# Design review: a minibinder against an invasion associated locus B family protein

The target was an invasion associated locus B family protein from Alphaproteobacteria.

Target sequence: MRRQYYGLIHAGIVGLLWSLPAQAQEMTWQQRDSEGMIFLAYEVPETSDQVLVLTCDTKSRQFALHYQDDRDRVHDGMKADVVFASEAGQKSLEMLAEKQELGDQVILRAETPLDAPMRAVLNGTQLRVTLSDATENIPLAAAQSGVTALAAGCGVD

Starting binder sequence: MSEEELRKRREGMGRFTINESKIMIEAIQRRFENGEATERDLDTLAVRYERLEALYERGNEDQRRAVDVLVEMVEELIEKIKEALGI

A model of the two together, with the target as the first chain:
Amino acid sequence: MRRQYYGLIHAGIVGLLWSLPAQAQEMTWQQRDSEGMIFLAYEVPETSDQVLVLTCDTKSRQFALHYQDDRDRVHDGMKADVVFASEAGQKSLEMLAEKQELGDQVILRAETPLDAPMRAVLNGTQLRVTLSDATENIPLAAAQSGVTALAAGCGVD
Amino acid sequence: MSEEELRKRREGMGRFTINESKIMIEAIQRRFENGEATERDLDTLAVRYERLEALYERGNEDQRRAVDVLVEMVEELIEKIKEALGI
């Protein structure tokens, strides 16, 4: 939602109201709970276009991160260090690159405890993900309820 | 379970994607490789199989090809886990 035109009533409503744009959906945080696993994904909803997926297997309390490489920085089977940082902390993870069946995407994956340092990183407002010499910025403001759910399911100390 | 909880559960199940199915299947594969797979993992795989078949029926050609790959992985993993558990 975004608007402030009612007004213009009445006047300017017409052209400014225009039809809603037929634009691609923006990236959003989506939480899905299924078969005892919590998925918290930064994605275009209802698609396979996911940048970061955080998972919690509540049965085992195993947390994992899945990060899409969209710049051909890694290839299937490679291991790479990825730094996840926010204003509240950072964590470097060795991740394994795997080529995906849909499209030619490569996803970096790591399983790690959702311990206090990892939780601190996720409780920030901006997540900076550094792979090789490039950093991607992912906003966390809309992720807070999902991060709370992950911590409840898979948090460890 | 309330009607709202049932509706949310159905909506969550209907939003599942190929990538998330692969994540879950591979997590169970790694548990199997570590000798940690259980009968509960078989139950999870059965649910994934059903969801993948539903996507196959409604998906486009690319999605159906991806489902075929994932279904084969599920079927193979089920057999491996059953053998390891002696069932």
């Amino acid at each position: 939602m975004r608007r402030q035109y009612y007004g213009l009533i009445h006047a300017g409503i017409v052209g400014l109201l225009w039809s809603l744009p037929a634009q691609a959906q923006e990236m959003t945080w989506q939480q899905r709970d299924s078969e005892g696993m919590i998925f918290l994904a930064y994605e275009v909803p209802e698609t396979s276009d996911q940048v970061l997926v955080l998972t919690c297997d509540t049965k085992s309390r195993q947390f994992a991160l899945h990060y899409q490489d969209d710049r051909d920085r890694v290839h299937d089977g490679m291991k790479a260090d990825v730094v996840f940082a926010s204003e509240a902390g950072q964590k470097s993870l060795e991740m394994l690159a795997e080529k995906q069946e849909l499209g030619d995407q490569v996803i970096l994956r790591a399983e790690t405890p959702l311990d206090a340092p990892m939780r601190a990183v996720l409780n920030g407002t901006q997540l900076r993900v550094t792979l090789s010499d490039a950093t991607e910025n992912i906003p966390l403001a809309a992720a807070q309820s999902g991060v709370t759910a992950l911590a409840a399911g898979c948090g460890v100390d | 379970m309330s009607e709202e909880e049932l509706r949310k559960r159905r909506e969550g199940m209907g939003r599942f994607t190929i990538n998330e199915s692969k994540i879950m299947i591979e997590a169970i594969q790694r548990r199997f490789e570590n000798g940690e797979a259980t009968e509960r993992d078989l139950d999870t795989l059965a649910v994934r199989y059903e969801r993948l078949e539903a996507l196959y029926e409604r998906g486009n050609e690319d999605q159906r090809r991806a489902v075929d790959v994932l279904v084969e992985m599920v079927e193979e993993l089920i057999e491996k886990i059953k053998e390891a558990l002696g069932i």

Every structure and binding outcome here came from computation, not measurement.

## p.Arg30His

The first variant tried p.Arg30His, and predicted binding held steady against the starting design, the initial reference. In binder helix 1, Arg30 had formed a salt bridge with target Glu111 while lying against the like-charged target Arg109. Histidine only grazed Glu111, but binder Glu26 gained a salt bridge with Arg109, and binder Arg40 lost contact with target Lys59. One charge pair may have compensated for the other. The reference was unchanged.

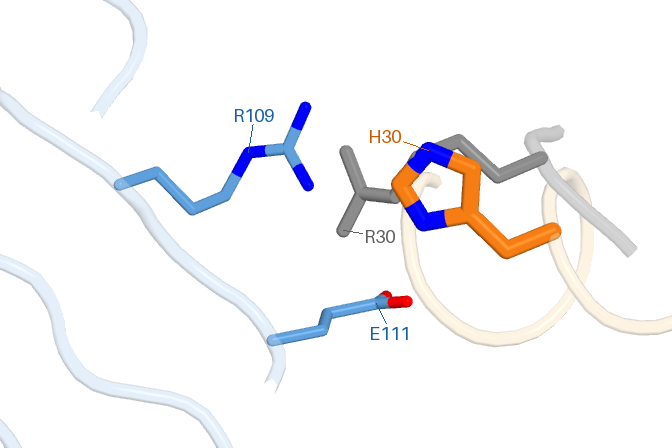
p.Arg30His beside target Arg109 and Glu111, with the old side chain in gray, the new one in orange and target residues in blue. Throughout, dashed lines are the polar contacts of just the one model drawn; only those that persist from model to model count as bonds in the text.

## p.Phe16Leu/p.Glu83Lys

Carrying p.Phe16Leu/p.Glu83Lys, the modelled complex appeared more stable than the reference. Phe16 in helix 1 had made no lasting target contact, whereas the smaller leucine rested against target Arg32. Position 83 in helix 3 had no steady contact with either side chain. The binder also shifted, loosening its Val69 from target Glu101. Leucine may have fitted better, but neither substitution was tested alone. Both were carried forward in the new reference.

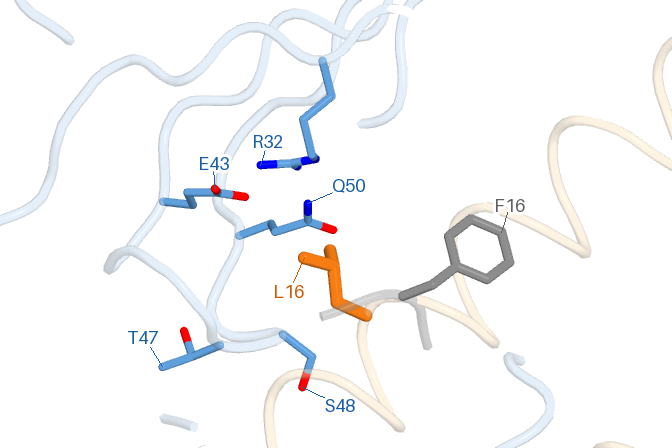
p.Phe16Leu, with the old binder laid onto the new pose, near target Arg32, Glu43, Thr47, Ser48 and Gln50.

## p.Arg15Lys/p.Val69Leu

The binder with p.Arg15Lys/p.Val69Leu was predicted to be comparable to the reference. Arg15 in helix 1 had lain against target Ser48 and Leu102; lysine kept the charge but only the Ser48 contact. In helix 3, leucine at 69 merely brushed target Glu101, as valine had. Neither conservative substitution was kept.

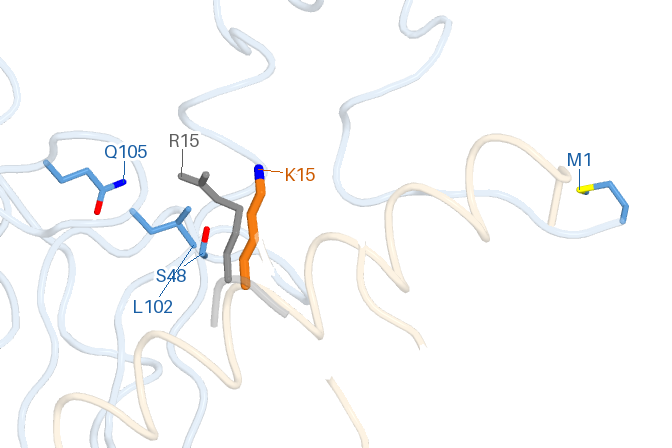
p.Arg15Lys with target Met1, Ser48, Leu102 and Gln105.

## p.Glu20Ile/p.Lys22Ser

With p.Glu20Ile/p.Lys22Ser, predicted binding dropped sharply from the reference. In helix 1, Glu20 had formed a salt bridge with target Arg32 and leaned on target Phe39. Binder Lys22 had paired with target Glu101 and hydrogen-bonded to the backbone of target Lys99. The variant could not be placed reliably, so its contacts were unknown. Removing two complementary charges was a plausible cause, though their shares could not be separated. The reference stood.

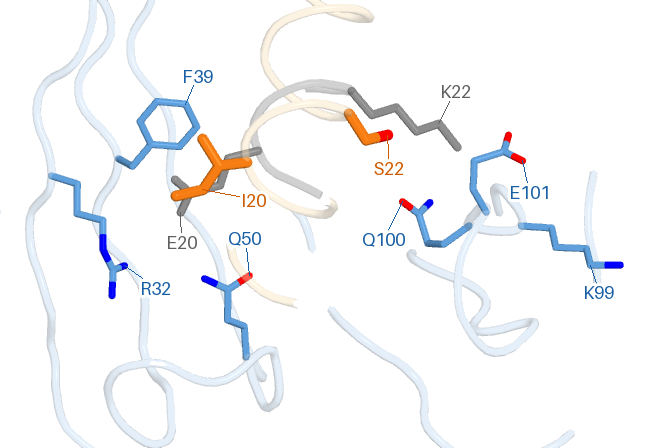
p.Glu20Ile/p.Lys22Ser among target Arg32, Phe39, Gln50, Lys99, Gln100 and Glu101.

## p.Gly12Glu

With p.Gly12Glu, the computed complex appeared more stable than the reference. Gly12 in helix 1 had only skimmed the target loop from Glu46 to Ser48. Glutamate settled against target Thr47 and hydrogen-bonded to both the backbone and side chain of Ser48, although binder Arg9 lost its packing against Glu46. The gain may have come from reaching this loop, from replacing glycine with a residue better suited to a helix, or both. This variant became the reference.

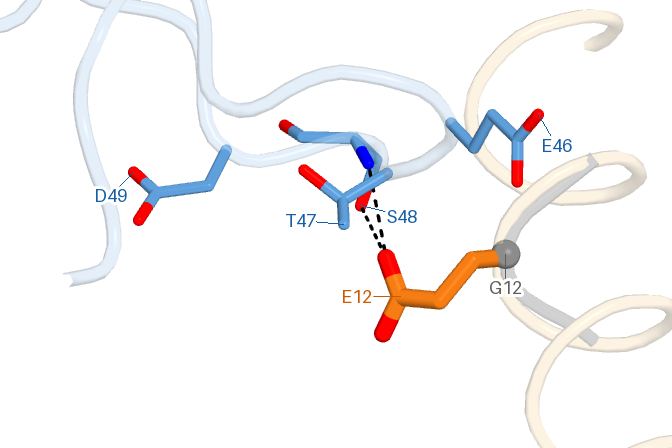
p.Gly12Glu, with the old binder laid onto the new pose, beside target Glu46, Thr47, Ser48 and Asp49.

## p.Asn19Phe

The p.Asn19Phe binder was a predicted match for the reference. Asn19 in helix 1 had made glancing contact with target Ser48, Gln50 and Gln100, while the larger ring lay against target Gln50, Val53 and Ile107. Binder Ile23, Arg31 and Gln63 also gained contacts with target Thr55, Lys59 and Leu102, respectively. The contacts did not explain why this extra packing brought no advantage, and Asn19 stayed.

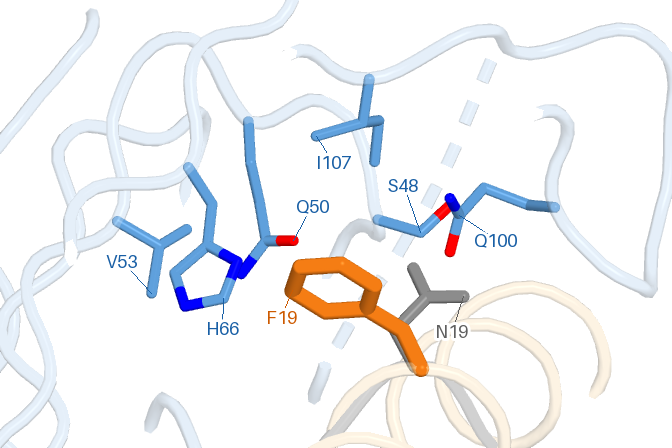
p.Asn19Phe among target Ser48, Gln50, Val53, His66, Gln100 and Ile107.

## p.Arg9Met

When p.Arg9Met was tried, modelled binding stayed level with the reference. Arg9 in helix 1 had formed a salt bridge with target Glu46, which the uncharged methionine scarcely reached. That bridge apparently contributed little, as is common for charge pairs exposed to water. The reference kept its arginine.

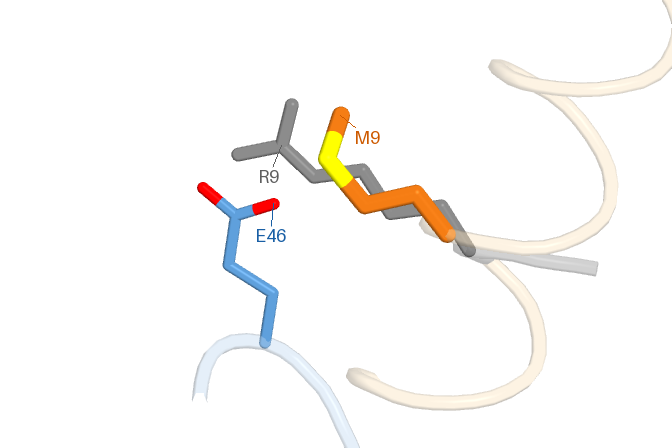
p.Arg9Met beside target Glu46.

## p.Glu3Pro/p.Glu12Leu

Carrying p.Glu3Pro/p.Glu12Leu, the predicted complex appeared far less stable than the reference. Neither residue at position 3, near the start of helix 1, steadily contacted the target. Leu12 kept the packing against target Thr47 but could not make glutamate's hydrogen bonds to target Ser48. Binder Ile18 and Ala66 also lost contact with target Leu102. These losses may have mattered, or proline may have altered the start of the helix. Both substitutions were dropped.

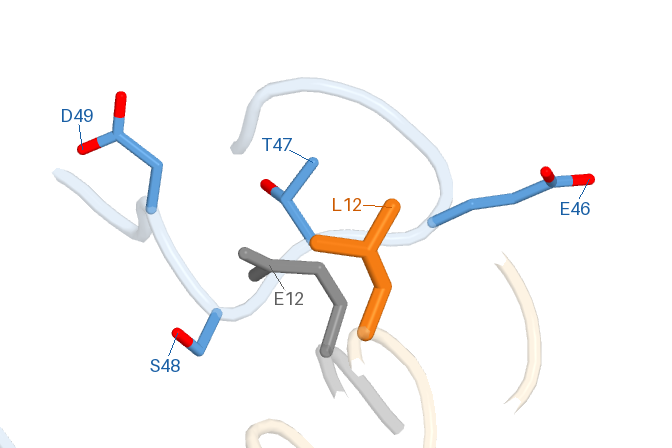
p.Glu12Leu beside target Glu46, Thr47, Ser48 and Asp49.

## p.Arg58Lys

The binder with p.Arg58Lys was expected to bind about as well as the reference. This helix 2 substitution preserved the positive charge, and neither side chain held a target contact, consistent with the neutral result. It was not carried forward.

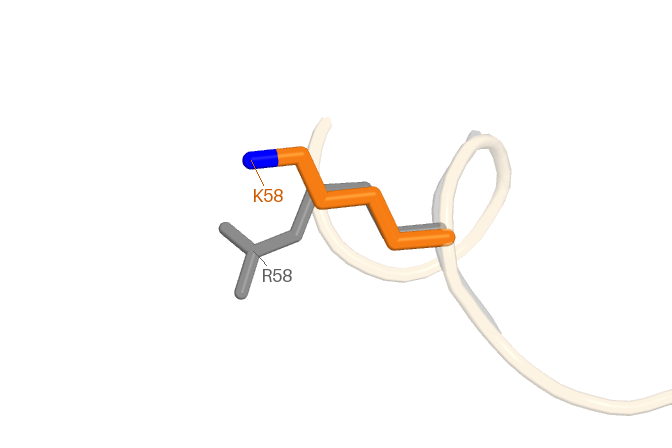
p.Arg58Lys, with no target residue close enough to be drawn.

## p.Glu12Arg/p.Arg40Lys

The next variant tried p.Glu12Arg/p.Arg40Lys, and predicted binding fell below the reference. Arg12 gave up the contacts with target Thr47 and Ser48 for a salt bridge with target Glu43. The pose shifted, and binder Arg9 and Met13 lost their contacts with target Glu46. In helix 2, lysine at 40 only grazed target Lys59, like the arginine before it. Disengagement from the loop seemed the likelier cause, although neither substitution was isolated. The reference remained.

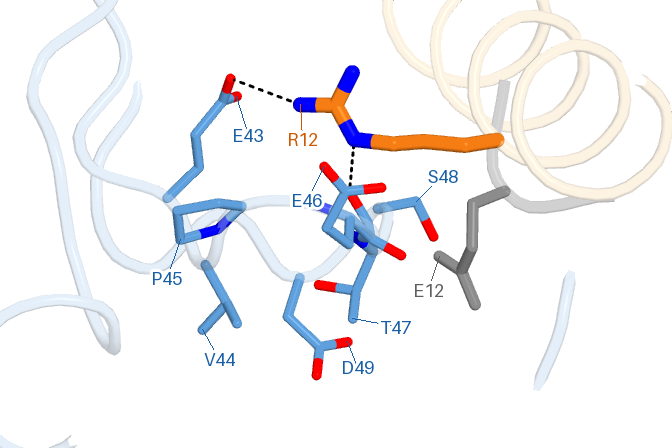
p.Glu12Arg along the target stretch from Glu43 to Asp49.

## p.Val71Lys

With p.Val71Lys, the modelled complex appeared as stable as the reference. Neither valine nor lysine at this helix 3 position made a persistent target contact, so the added charge apparently found no partner. Val71 was retained.

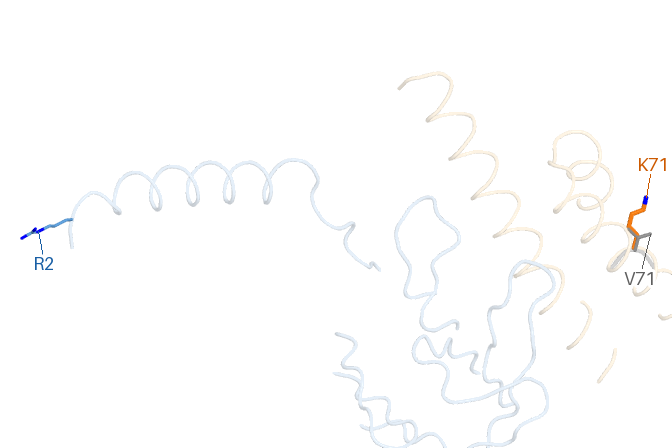
p.Val71Lys with target Arg2.

## p.Asn19Tyr/p.Lys83Glu

The binder with p.Asn19Tyr/p.Lys83Glu was predicted to be far weaker than the reference. Tyr19 replaced asparagine's light contacts with packing against target Gln50, Gln100 and Ile107, and binder Arg31 gained contact with target Lys59. Position 83, back to its starting glutamate, still had no steady target contact.

The contacts did not explain the drop. Since phenylalanine had been tolerated at 19, an aromatic ring alone was an unlikely cause. Tyrosine's hydroxyl may have fitted poorly, or Lys83 may have helped indirectly through the binder's fold or overall charge. Neither substitution was kept.

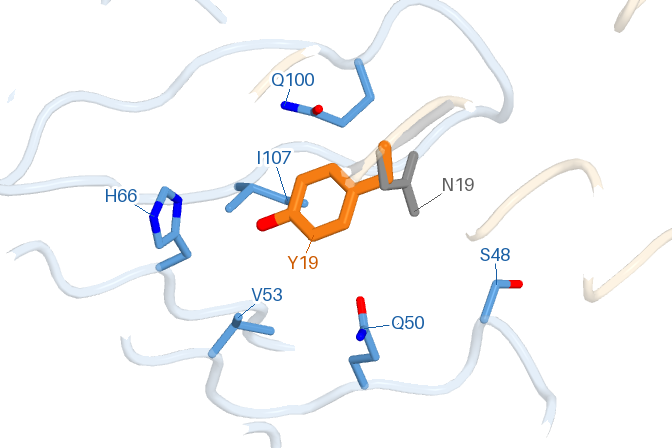
p.Asn19Tyr among target Ser48, Gln50, Val53, His66, Gln100 and Ile107.

## p.Val71Met

Trying p.Val71Met left computed binding about where the reference stood. Methionine, like valine and lysine, made no lasting target contact from this helix 3 site, suggesting a position with little influence on the interface. The reference was unchanged.

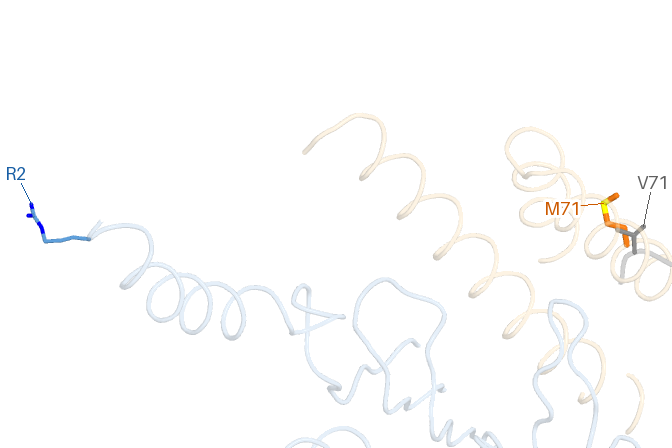
p.Val71Met with target Arg2.

## p.Glu12Ile

Carrying p.Glu12Ile, the predicted complex appeared about as stable as the reference. Isoleucine lost the hydrogen bonds to target Ser48 but lay against target Glu46 and Thr47. Binder Arg15 gained a hydrogen bond to the Thr47 backbone, binder Asn19 gained one to target Gln50, and binder Lys22 met target Gln100. In exchange, binder Arg9 and Met13 lost their hold on Glu46, and binder Glu20 lost its salt bridge with target Arg32.

Neither that bridge nor position 12's hydrogen bonds therefore seemed indispensable when other contacts formed. This also cautioned against blaming the p.Glu3Pro/p.Glu12Leu result on lost hydrogen bonds alone. Glu12 stayed.

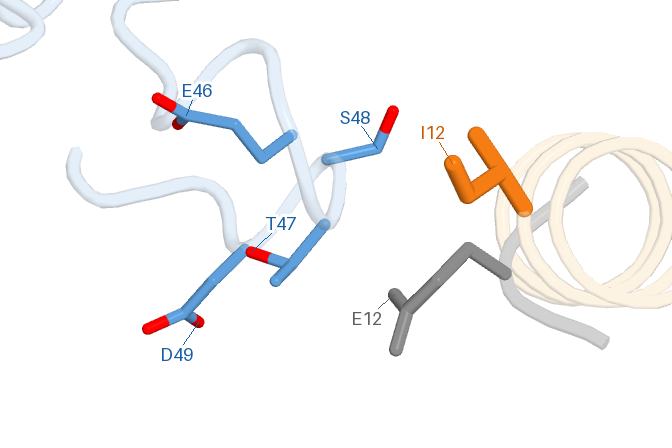
p.Glu12Ile beside target Glu46, Thr47, Ser48 and Asp49.

## p.Asn19Gln/p.Glu20Tyr

The p.Asn19Gln/p.Glu20Tyr binder was predicted to be much weaker than the reference. Glutamine lengthened a lightly engaged side chain, while tyrosine put a bulky, neutral ring where Glu20 had met target Arg32 and Phe39. No dependable binding pose emerged to show new contacts. Both variants lacking Glu20 had fared this way, which pointed to that residue, although each carried a second substitution. The reference stood.

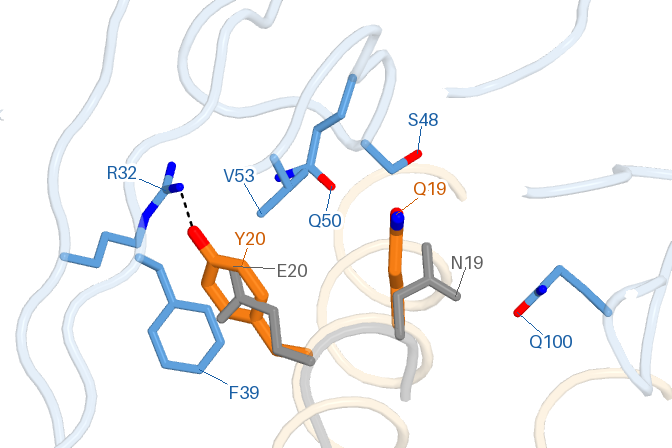
p.Asn19Gln/p.Glu20Tyr among target Arg32, Phe39, Ser48, Gln50, Val53 and Gln100.

## The final design: p.Gly12Glu/p.Phe16Leu/p.Glu83Lys

The best design carried p.Gly12Glu/p.Phe16Leu/p.Glu83Lys. It was predicted to bind far better than the starting design, with a confidently modelled interface.

Final binder sequence: MSEEELRKRREEMGRLTINESKIMIEAIQRRFENGEATERDLDTLAVRYERLEALYERGNEDQRRAVDVLVEMVEELIEKIKKALGI

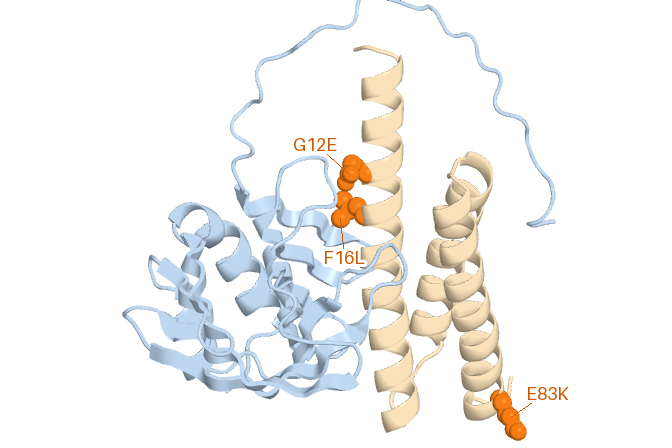
The whole final complex, with the target in pale blue, the binder in pale orange and the side chains that differ from the start as orange spheres.

## What the predictions favored

The predictions favored an interface carried mainly by binder helix 1, with complementary charges flanking hydrophobic side chains. Acidic Glu20 faced target Arg32, and basic Lys22 faced target Glu101. Binder Ile23 and Met24 covered target Phe39, while binder Arg15 and Ile18, joined by Ala66 from helix 3, met target Leu102. From helix 2, Asp41 paired with target Lys59, and Arg48 and Arg51 engaged target Ser34 and Glu35. Of these positions, only 15, 20 and 22 were varied, so support for the rest came from modelled contacts alone.

At binder position 12, the predictions favored a side chain seated against the target loop around Thr47: glutamate improved on glycine, and isoleucine did about as well as glutamate. Leu16, which finally lay against target Gln50, and Lys83 were favored as a pair. The substitutions tried at binder positions 9, 15, 30, 58, 69 and 71 made little difference, as did phenylalanine at 19.

The changes to avoid, each seen only alongside a second substitution, were replacing Glu20, placing arginine at 12, combining Pro3 with Leu12, and combining Tyr19 with Glu83. Overall, the predictions favored keeping the charges at binder positions 20 and 22 and a close fit to the target's Glu46 to Ser48 loop over simply adding bulk.